# Stepwise changes to a nanobody against a caspase recruitment domain

The target is a caspase recruitment domain from the Japanese beetle, Popillia japonica. The site is largely helical, with exposed hydrophobic side chains among charged and polar ones. The binder is a nanobody (VHH) of 114 residues, numbered sequentially rather than by an antibody scheme. All structures and binding changes described here are computed predictions, not experimental observations.

Target sequence: MDIKQVLTLRNLHSNIVHQCNFQMLLPHLMEHCVFSREDYPLCHKNGIHLGDEILFVLPTKGPQAFNHFVRALEETKQQNIADHIMKTLNEF

Starting design: QVQLVETGGGLVQPGGSLRLSCTASGFTFSSYWMTWYRQAPGKQRELVAVINGSGGSTNYTDSVRGRFTISRDNTKNMVYLQMNSLKPEDTAVYYCNVLRGDSWGQGTQVTVSS

Folding the sequences together gives this model.
């Protein structure tokens, strides 16, 4: 991921982990090939712990990982979170 | 002001090893995730590795997993990248970065060539 994208997610970390439904995101992140079956241990985490882990590993998931994360939010009806992320990124 | 100084780059043959160091100042080091990025000629800068504030969690891009190891020493404000089994495609300028702002050091050149 680009450093400005990583910084955006890091700056919003607390907001994202408390507001986002990560259990809904996981199937979409796997469908977009952001996560694979080797990331299966994430399925055993819940709530804030799942969010913390996803946001920690996401930077290493390739140059498109940020865009796939935002798209997963949109696909799961979490547009307000996606919009906040994109607004913060555009302010860099 | 955040300052980042990378050292330890050099010329090595394929299969060789290097250990990069990054000295960080101007922030509370243990509070921040640290990263290594690299930029090959004509390529965009790419993330290589990430380590959390305590050093208890690390992650890597697939191209370096199993070969590179990120670590930190919070008593010395240092982050390290141990690079083993180096390949020509690892040739790049390597940068450490703090996930607090967009400050960059000068980087350190790693060249892997036979």
């Amino acid at each position: 991921m680009d450093i400005k994208q990583v910084l955006t997610l890091r700056n919003l970390h607390s907001n994202i982990v408390h507001q986002c439904n990560f259990q809904m995101l996981l199937p979409h992140l796997m469908e977009h090939c952001v996560f694979s079956r080797e990331d299966y241990p994430l399925c055993h985490k819940n709530g804030i712990h799942l969010g913390d882990e996803i946001l920690f590993v996401l930077p290493t998931k390739g140059p498109q990982a940020f865009n796939h994360f935002v798209r997963a939010l949109e696909e799961t009806k979490q547009q307000n979170i996606a919009d906040h992320i994109m607004k913060t990124l555009n302010e860099f | 002001q955040v300052q980042l100084v990378e050292t330890g780059g050099g010329l090595v043959q394929p299969g060789g090893s290097l250990r990069l160091s990054c000295t960080a100042s101007g922030f509370t080091f243990s509070s921040y995730w640290m990263t290594w990025y690299r930029q090959a000629p004509g390529k965009q800068r790419e993330l290589v590795a990430v380590i959390n504030g305590s050093g208890g969690s690390t992650n890597y891009t697939d191209s370096v997993r199993g070969r590179f190891t990120i670590s930190r020493d919070n008593t010395k404000n240092m982050v390290y990248l141990q690079m083993n089994s180096l390949k020509p495609e690892d040739t790049a300028v390597y940068y450490c970065n703090v996930l607090r702002g967009d400050s960059w050091g000068q980087g350190t050149q790693v060249t892997v060539s036979s």

At the start, the binder's Tyr37, Asn97 and Trp104 meet target Ile3, while its Leu99 lies against target Val6 and Leu7. Binder Trp33 spans target Arg10, His13 and Phe56, and that phenylalanine also contacts Val50, Ser57 and Asn59 of CDR2. The framework residues Leu47 and Thr61 rest on target Thr60.

## Step 1. N52Y + N59Y

N52Y + N59Y underperforms the starting design in silico by a wide margin. In CDR2, Asn52 only grazes target Phe56, whereas Asn59 sits against target Phe56, Val57 and Thr60. The variant cannot be placed reliably on the target. Two added rings may crowd this surface, but their effects cannot be separated.

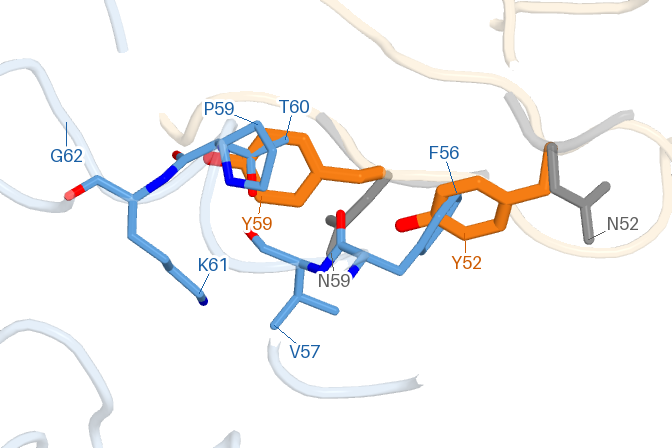
N52Y + N59Y laid onto the earlier design's pose near target Phe56, Val57 and Thr60, with old side chains gray, new ones orange and target residues blue. Only one of the repeated predictions is pictured each time, with dashes for its possible hydrogen bonds; only those that persist from model to model count as bonds in the text.

## Step 2. S31E + N97Y

The predicted effect of S31E + N97Y is strongly negative. Ser31 in CDR1 is marginally in contact with target Arg10, and Asn97 in CDR3 lies against target Ile3. Glutamate could in principle pair with the arginine, but no dependable binding arrangement emerges, so no new contacts explain the result.

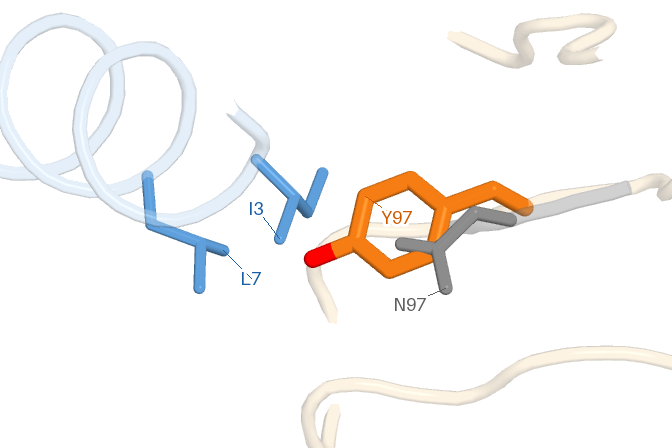
N97Y beside target Ile3 and Leu7.

## Step 3. L99F

L99F alone gives a much poorer predicted binder. Leu99 in CDR3 makes aliphatic contacts with target Val6 and Leu7, and with phenylalanine the complex becomes uncertain. Both residues are hydrophobic, so size or shape is the likely problem. The starting design remains the running best.

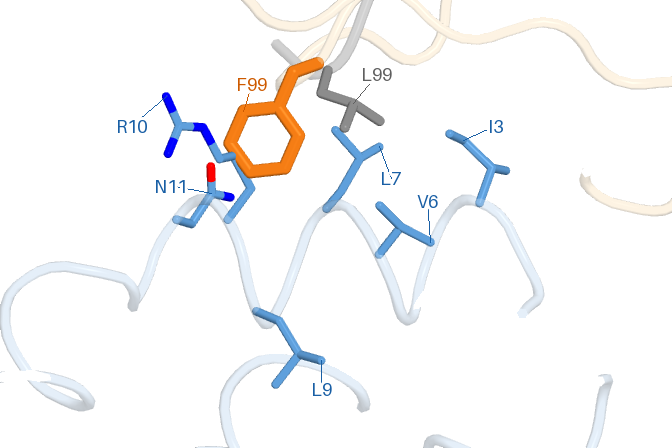
L99F laid onto the earlier design's pose near target Val6, Leu7 and Arg10.

## Step 4. S57R + D102M

S57R + D102M outperforms the starting design in silico and becomes the running best. Arg57 in CDR2 keeps the serine's contact with target Phe56 and adds a salt bridge to target Glu53. In CDR3, Asp102 only brushes target Leu7, whereas Met102 settles against target Ile3, Lys4 and Leu7. Charge pairing and a flexible nonpolar chain on a largely hydrophobic patch are both plausible gains, though neither is tested alone.

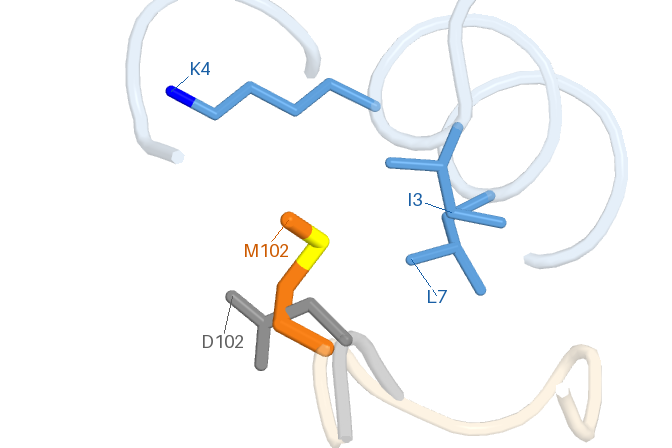
D102M with target Ile3, Lys4 and Leu7.

## Step 5. W33Y + N97F

W33Y + N97F is a far poorer predicted binder than the running best. Trp33 in CDR1 covers target Arg10, His13 and Phe56, while Asn97 now only skims target Ile3. The variant has no trustworthy placement. This echoes step 2, which also puts a ring at binder position 97, but both steps include a second change.

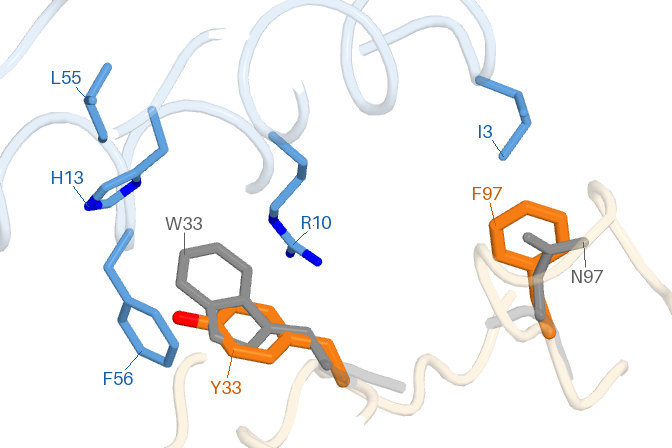
W33Y + N97F with target Ile3, Arg10, His13 and Phe56.

## Step 6. N52Y

On its own, N52Y has a large negative predicted effect. Tyr52 turns the asparagine's faint contact with target Phe56 into a full one. Elsewhere, binder Asn97 closes on target Ile3 and binder Thr61 leaves target Thr60. These shifts suggest that the ring displaces the binder, but they do not account for the size of the loss.

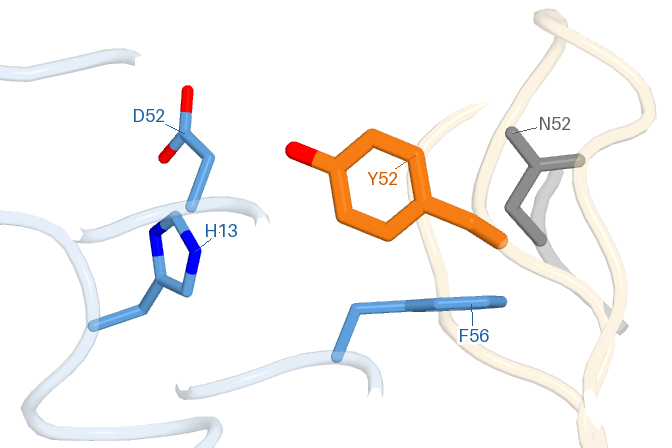
N52Y near target His13, Asp52 and Phe56.

## Step 7. V50Q + N97L

V50Q + N97L underperforms the running best in silico. Gln50 in CDR2 trades the valine's nonpolar contact with target Phe56 for a hydrogen bond to its backbone, and Leu97 engages target Ile3 more fully than asparagine. Binder Asn59 gains a hydrogen bond to target Thr60, but binder Leu47 and Thr61 both lose that residue, and Trp33 loses target His13. The new bonds may not repay the lost packing.

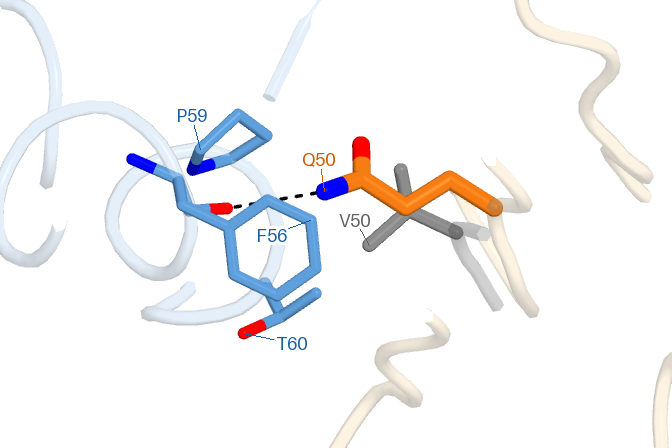
V50Q near target Phe56, Pro59 and Thr60.

## Step 8. T58I + L99I

The predicted effect of T58I + L99I is negative. Position 58 in CDR2 stays at the fringe of target Phe56. Leu99 reaches target Val6, Leu7 and Arg10 in the running best, but Ile99 misses Leu7. Binder Trp33 also loses target His13, and binder Thr61 loses target Thr60. Isoleucine's shape may fit less well, although T58I could contribute.

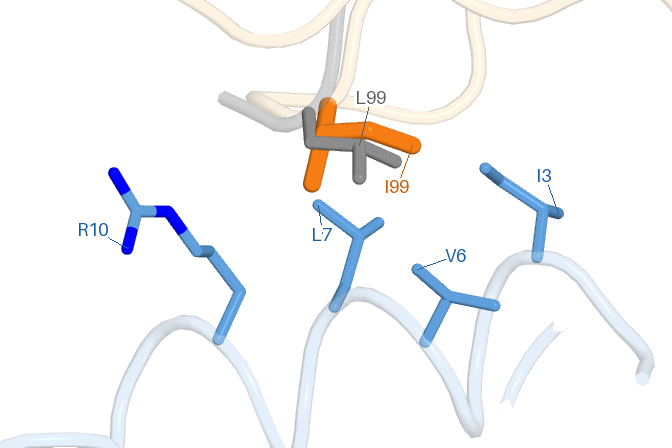
L99I with target Ile3, Val6, Leu7 and Arg10.

## Step 9. G101S

G101S leaves predicted binding essentially unchanged and is not carried forward. Glycine and serine at this CDR3 position both make only glancing contact with target Leu7, so the small added side chain apparently has little to do.

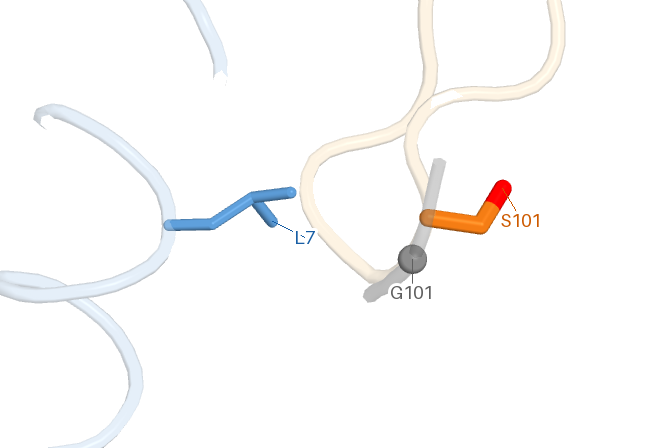
G101S beside target Leu7.

## Step 10. W33Y

W33Y by itself yields a poorer predicted binder. Tyr33 keeps target Arg10 and Phe56 but not His13, and binder Thr61 loses target Thr60. The smaller ring probably covers this surface less well than the indole. The complex remains well defined, which suggests that N97F contributes to the larger loss in step 5.

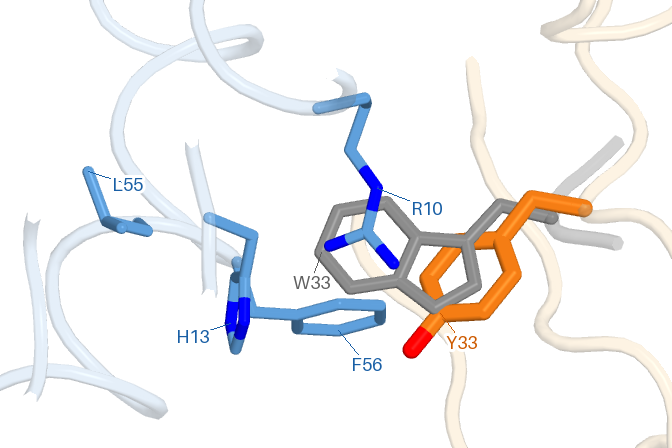
W33Y with target Arg10, His13, Leu55 and Phe56.

## Step 11. R57K + M102Y

In silico, R57K + M102Y underperforms the running best. Lys57 preserves both the salt bridge to target Glu53 and the contact with target Phe56. Tyr102 keeps target Lys4 and Leu7 while exchanging Ile3 for Phe92. Arginine's flat guanidinium group or methionine's flexibility may suit the site better, but such similar contacts do not settle the cause.

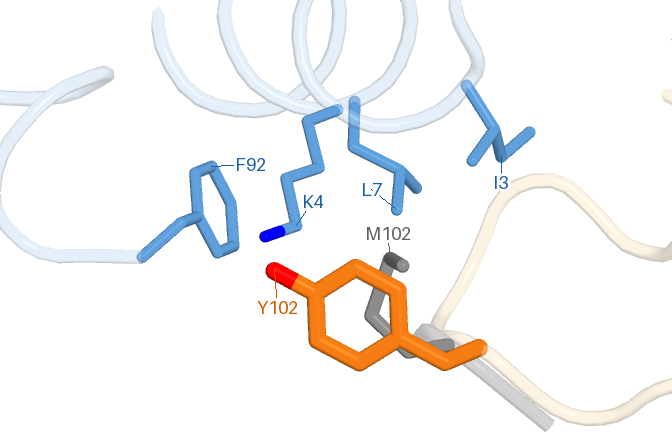
M102Y with target Ile3, Lys4, Leu7 and Phe92.

## Step 12. W33Y + G53N

The predicted effect of W33Y + G53N is about neutral, and the running best stays. Tyr33 again holds target Arg10 and Phe56 without His13, and binder Thr61 again leaves target Thr60. Neither glycine nor asparagine at position 53 in CDR2 touches the target consistently. Comparison with step 10 hints that Asn53 compensates, perhaps through loop shape, but no contact shows how.

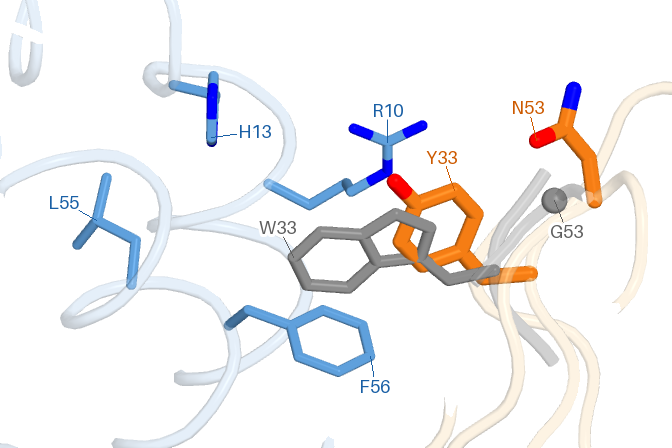
W33Y + G53N, with target Arg10, His13, Leu55 and Phe56 drawn.

## Step 13. W33Y + G101S

W33Y + G101S is a poorer predicted binder than the running best. The contacts with target His13 and Thr60 are lost as in step 10, while the faint contact of binder position 101 moves from target Leu7 to Ile3. Since G101S alone is neutral, the tyrosine is the likely cause.

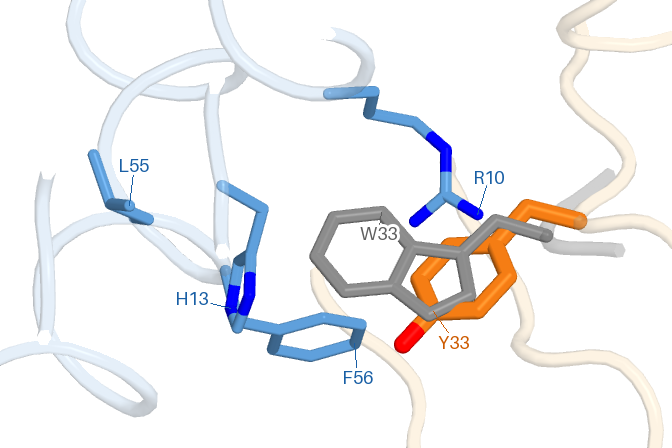
W33Y among target Arg10, His13, Leu55 and Phe56.

## Step 14. L99V

L99V has a positive predicted effect and joins the running best. Although smaller than leucine, Val99 retains target Val6, Leu7 and Arg10. Binder Tyr37 gains a hydrogen bond to the backbone of target Ile3, while Trp33 loses target His13 and Met102 loses target Ile3. Together with the phenylalanine and isoleucine variants, this suggests a tight space in which a shorter side chain lets the binder seat better.

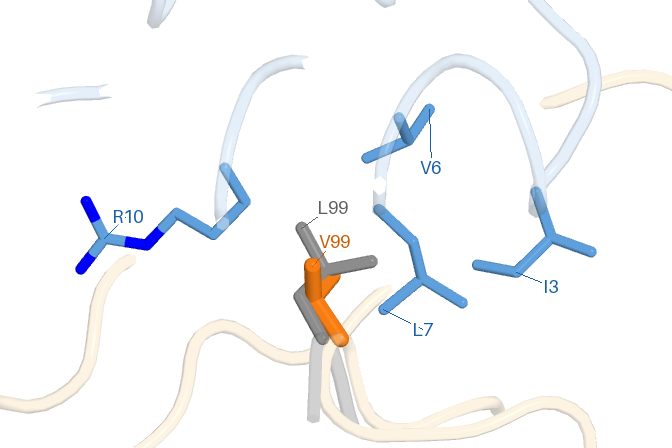
L99V with target Ile3, Val6, Leu7 and Arg10.

## Step 15. V50F + G101Q

V50F + G101Q underperforms severely in silico. Val50 contacts target Phe56, and Phe50 extends to target Pro59 and Thr60 as well. Gln101, like glycine, stays marginal to target Ile3 and Leu7. Binder Met102 gains target Phe92, but binder Thr61 loses target Thr60. The ring may wedge the surfaces apart despite its extra contacts, though the glutamine could also strain CDR3.

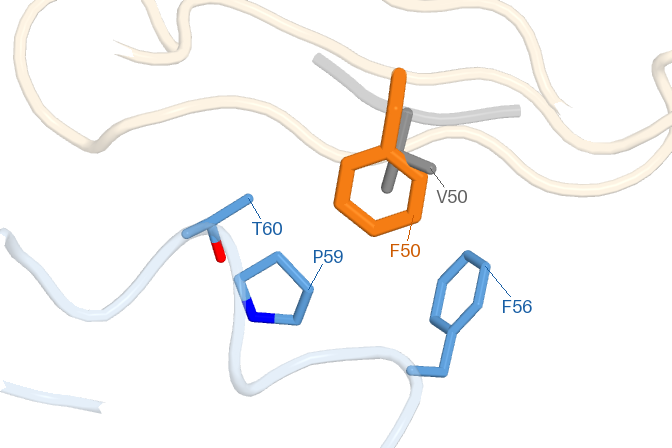
V50F against target Phe56, Pro59 and Thr60.

## Step 16. W33V + T58G

W33V + T58G makes a much poorer predicted binder. Where Trp33 lies against target Arg10 and Phe56, Val33 has no lasting contact, and position 58 remains peripheral to Phe56. Binder Asn59 gains a hydrogen bond to target Thr60, but Tyr37 loses its bond to target Ile3. Removing the large ring plausibly leaves a gap, and glycine may additionally loosen CDR2.

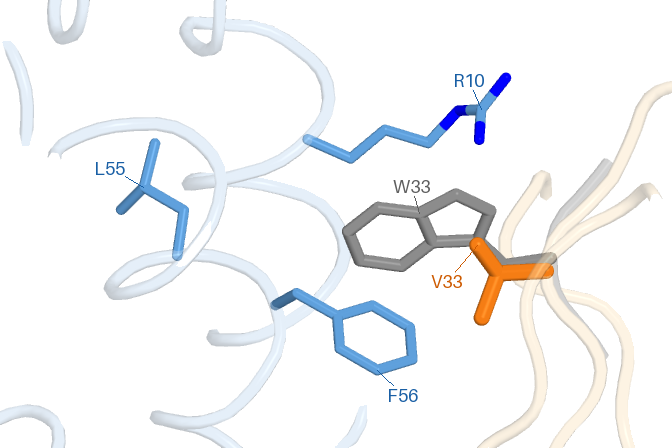
W33V near target Arg10, Leu55 and Phe56.

## Step 17. W33Y + R100Y

The predicted effect of W33Y + R100Y is sharply negative. Tyr33 retains target Arg10 and Phe56, and position 100 in CDR3 only grazes target Leu7 before and after. Binder Arg57 adds a salt bridge to target Asp52, but Tyr37 loses its bond to target Ile3 and binder Thr61 leaves target Thr60. The loss exceeds that of W33Y in step 10, which may implicate Tyr100, although the background now includes Val99.

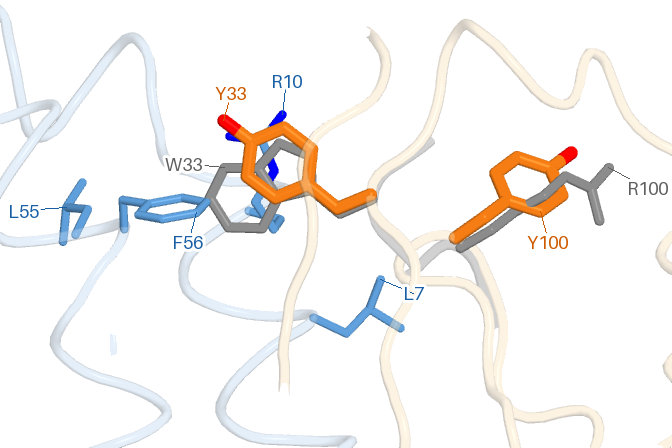
W33Y + R100Y with target Leu7, Arg10, Leu55 and Phe56.

## Step 18. N97Q + R100K

N97Q + R100K outperforms the running best in silico and replaces it. Gln97, one methylene longer than asparagine, makes full contact with target Ile3 while remaining polar. Lys100 keeps the positive charge and the slight contact with target Leu7, and binder Met102 gains target Phe92. The added reach of glutamine is a plausible explanation, but the two changes are not separated.

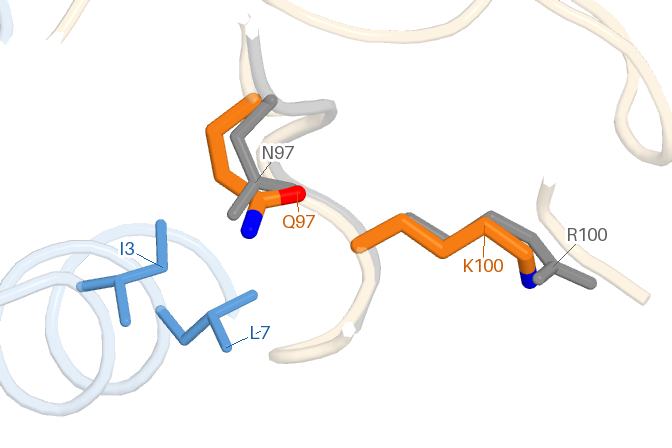
N97Q + R100K beside target Ile3 and Leu7.

## The best design and what the target favors

The best design overall carries S57R + N97Q + L99V + R100K + D102M. It is a far better predicted binder than the starting design, and its interface is modelled with confidence.

Final design: QVQLVETGGGLVQPGGSLRLSCTASGFTFSSYWMTWYRQAPGKQRELVAVINGSGGRTNYTDSVRGRFTISRDNTKNMVYLQMNSLKPEDTAVYYCQVVKGMSWGQGTQVTVSS

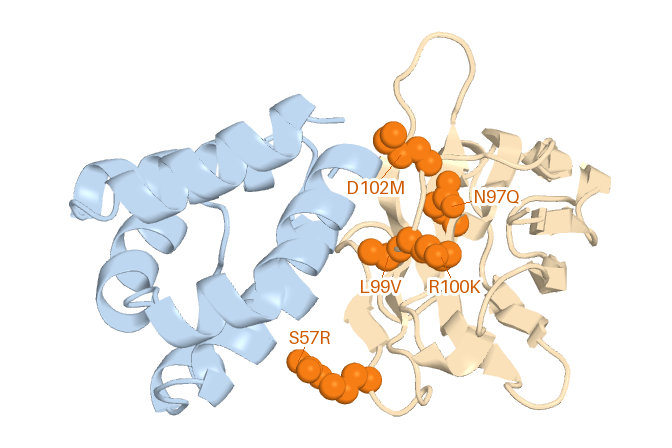
The whole final complex, with the target pale blue, the binder pale orange and side chains that differ from the start as orange spheres.

Around target Ile3, Val6 and Leu7, the predictions favor modest, nonaromatic CDR3 side chains: compact valine at binder position 99 and, as parts of paired changes, glutamine at 97 and methionine at 102, which finally lies against target Lys4 and Phe92. The binder's framework supports this patch through Trp104 on target Ile3 and through Tyr37, which hydrogen-bonds to the backbone of target Met1 and Ile3.

Around target Phe56, they favor a broad tryptophan at binder position 33, also covering target Arg10 and His13, a small hydrophobic valine at 50, and an arginine at 57 that pairs with target Glu53. Binder Leu47, Asn59 and Thr61 meet target Thr60. The Thr61 contact disappears in many poorer variants, though also in a neutral one. Two like-charge pairs remain untested: binder Asp62 near target Glu38, and binder Arg65 near target Lys61.

The predictions argue against shrinking binder Trp33 and against aromatic rings at binder positions 52 and 99. Rings at 50, 59, 97, 100 and 102 also fare poorly, but only alongside other changes. On this target, an extra contact appears to help only when the rest of the binder can stay well seated.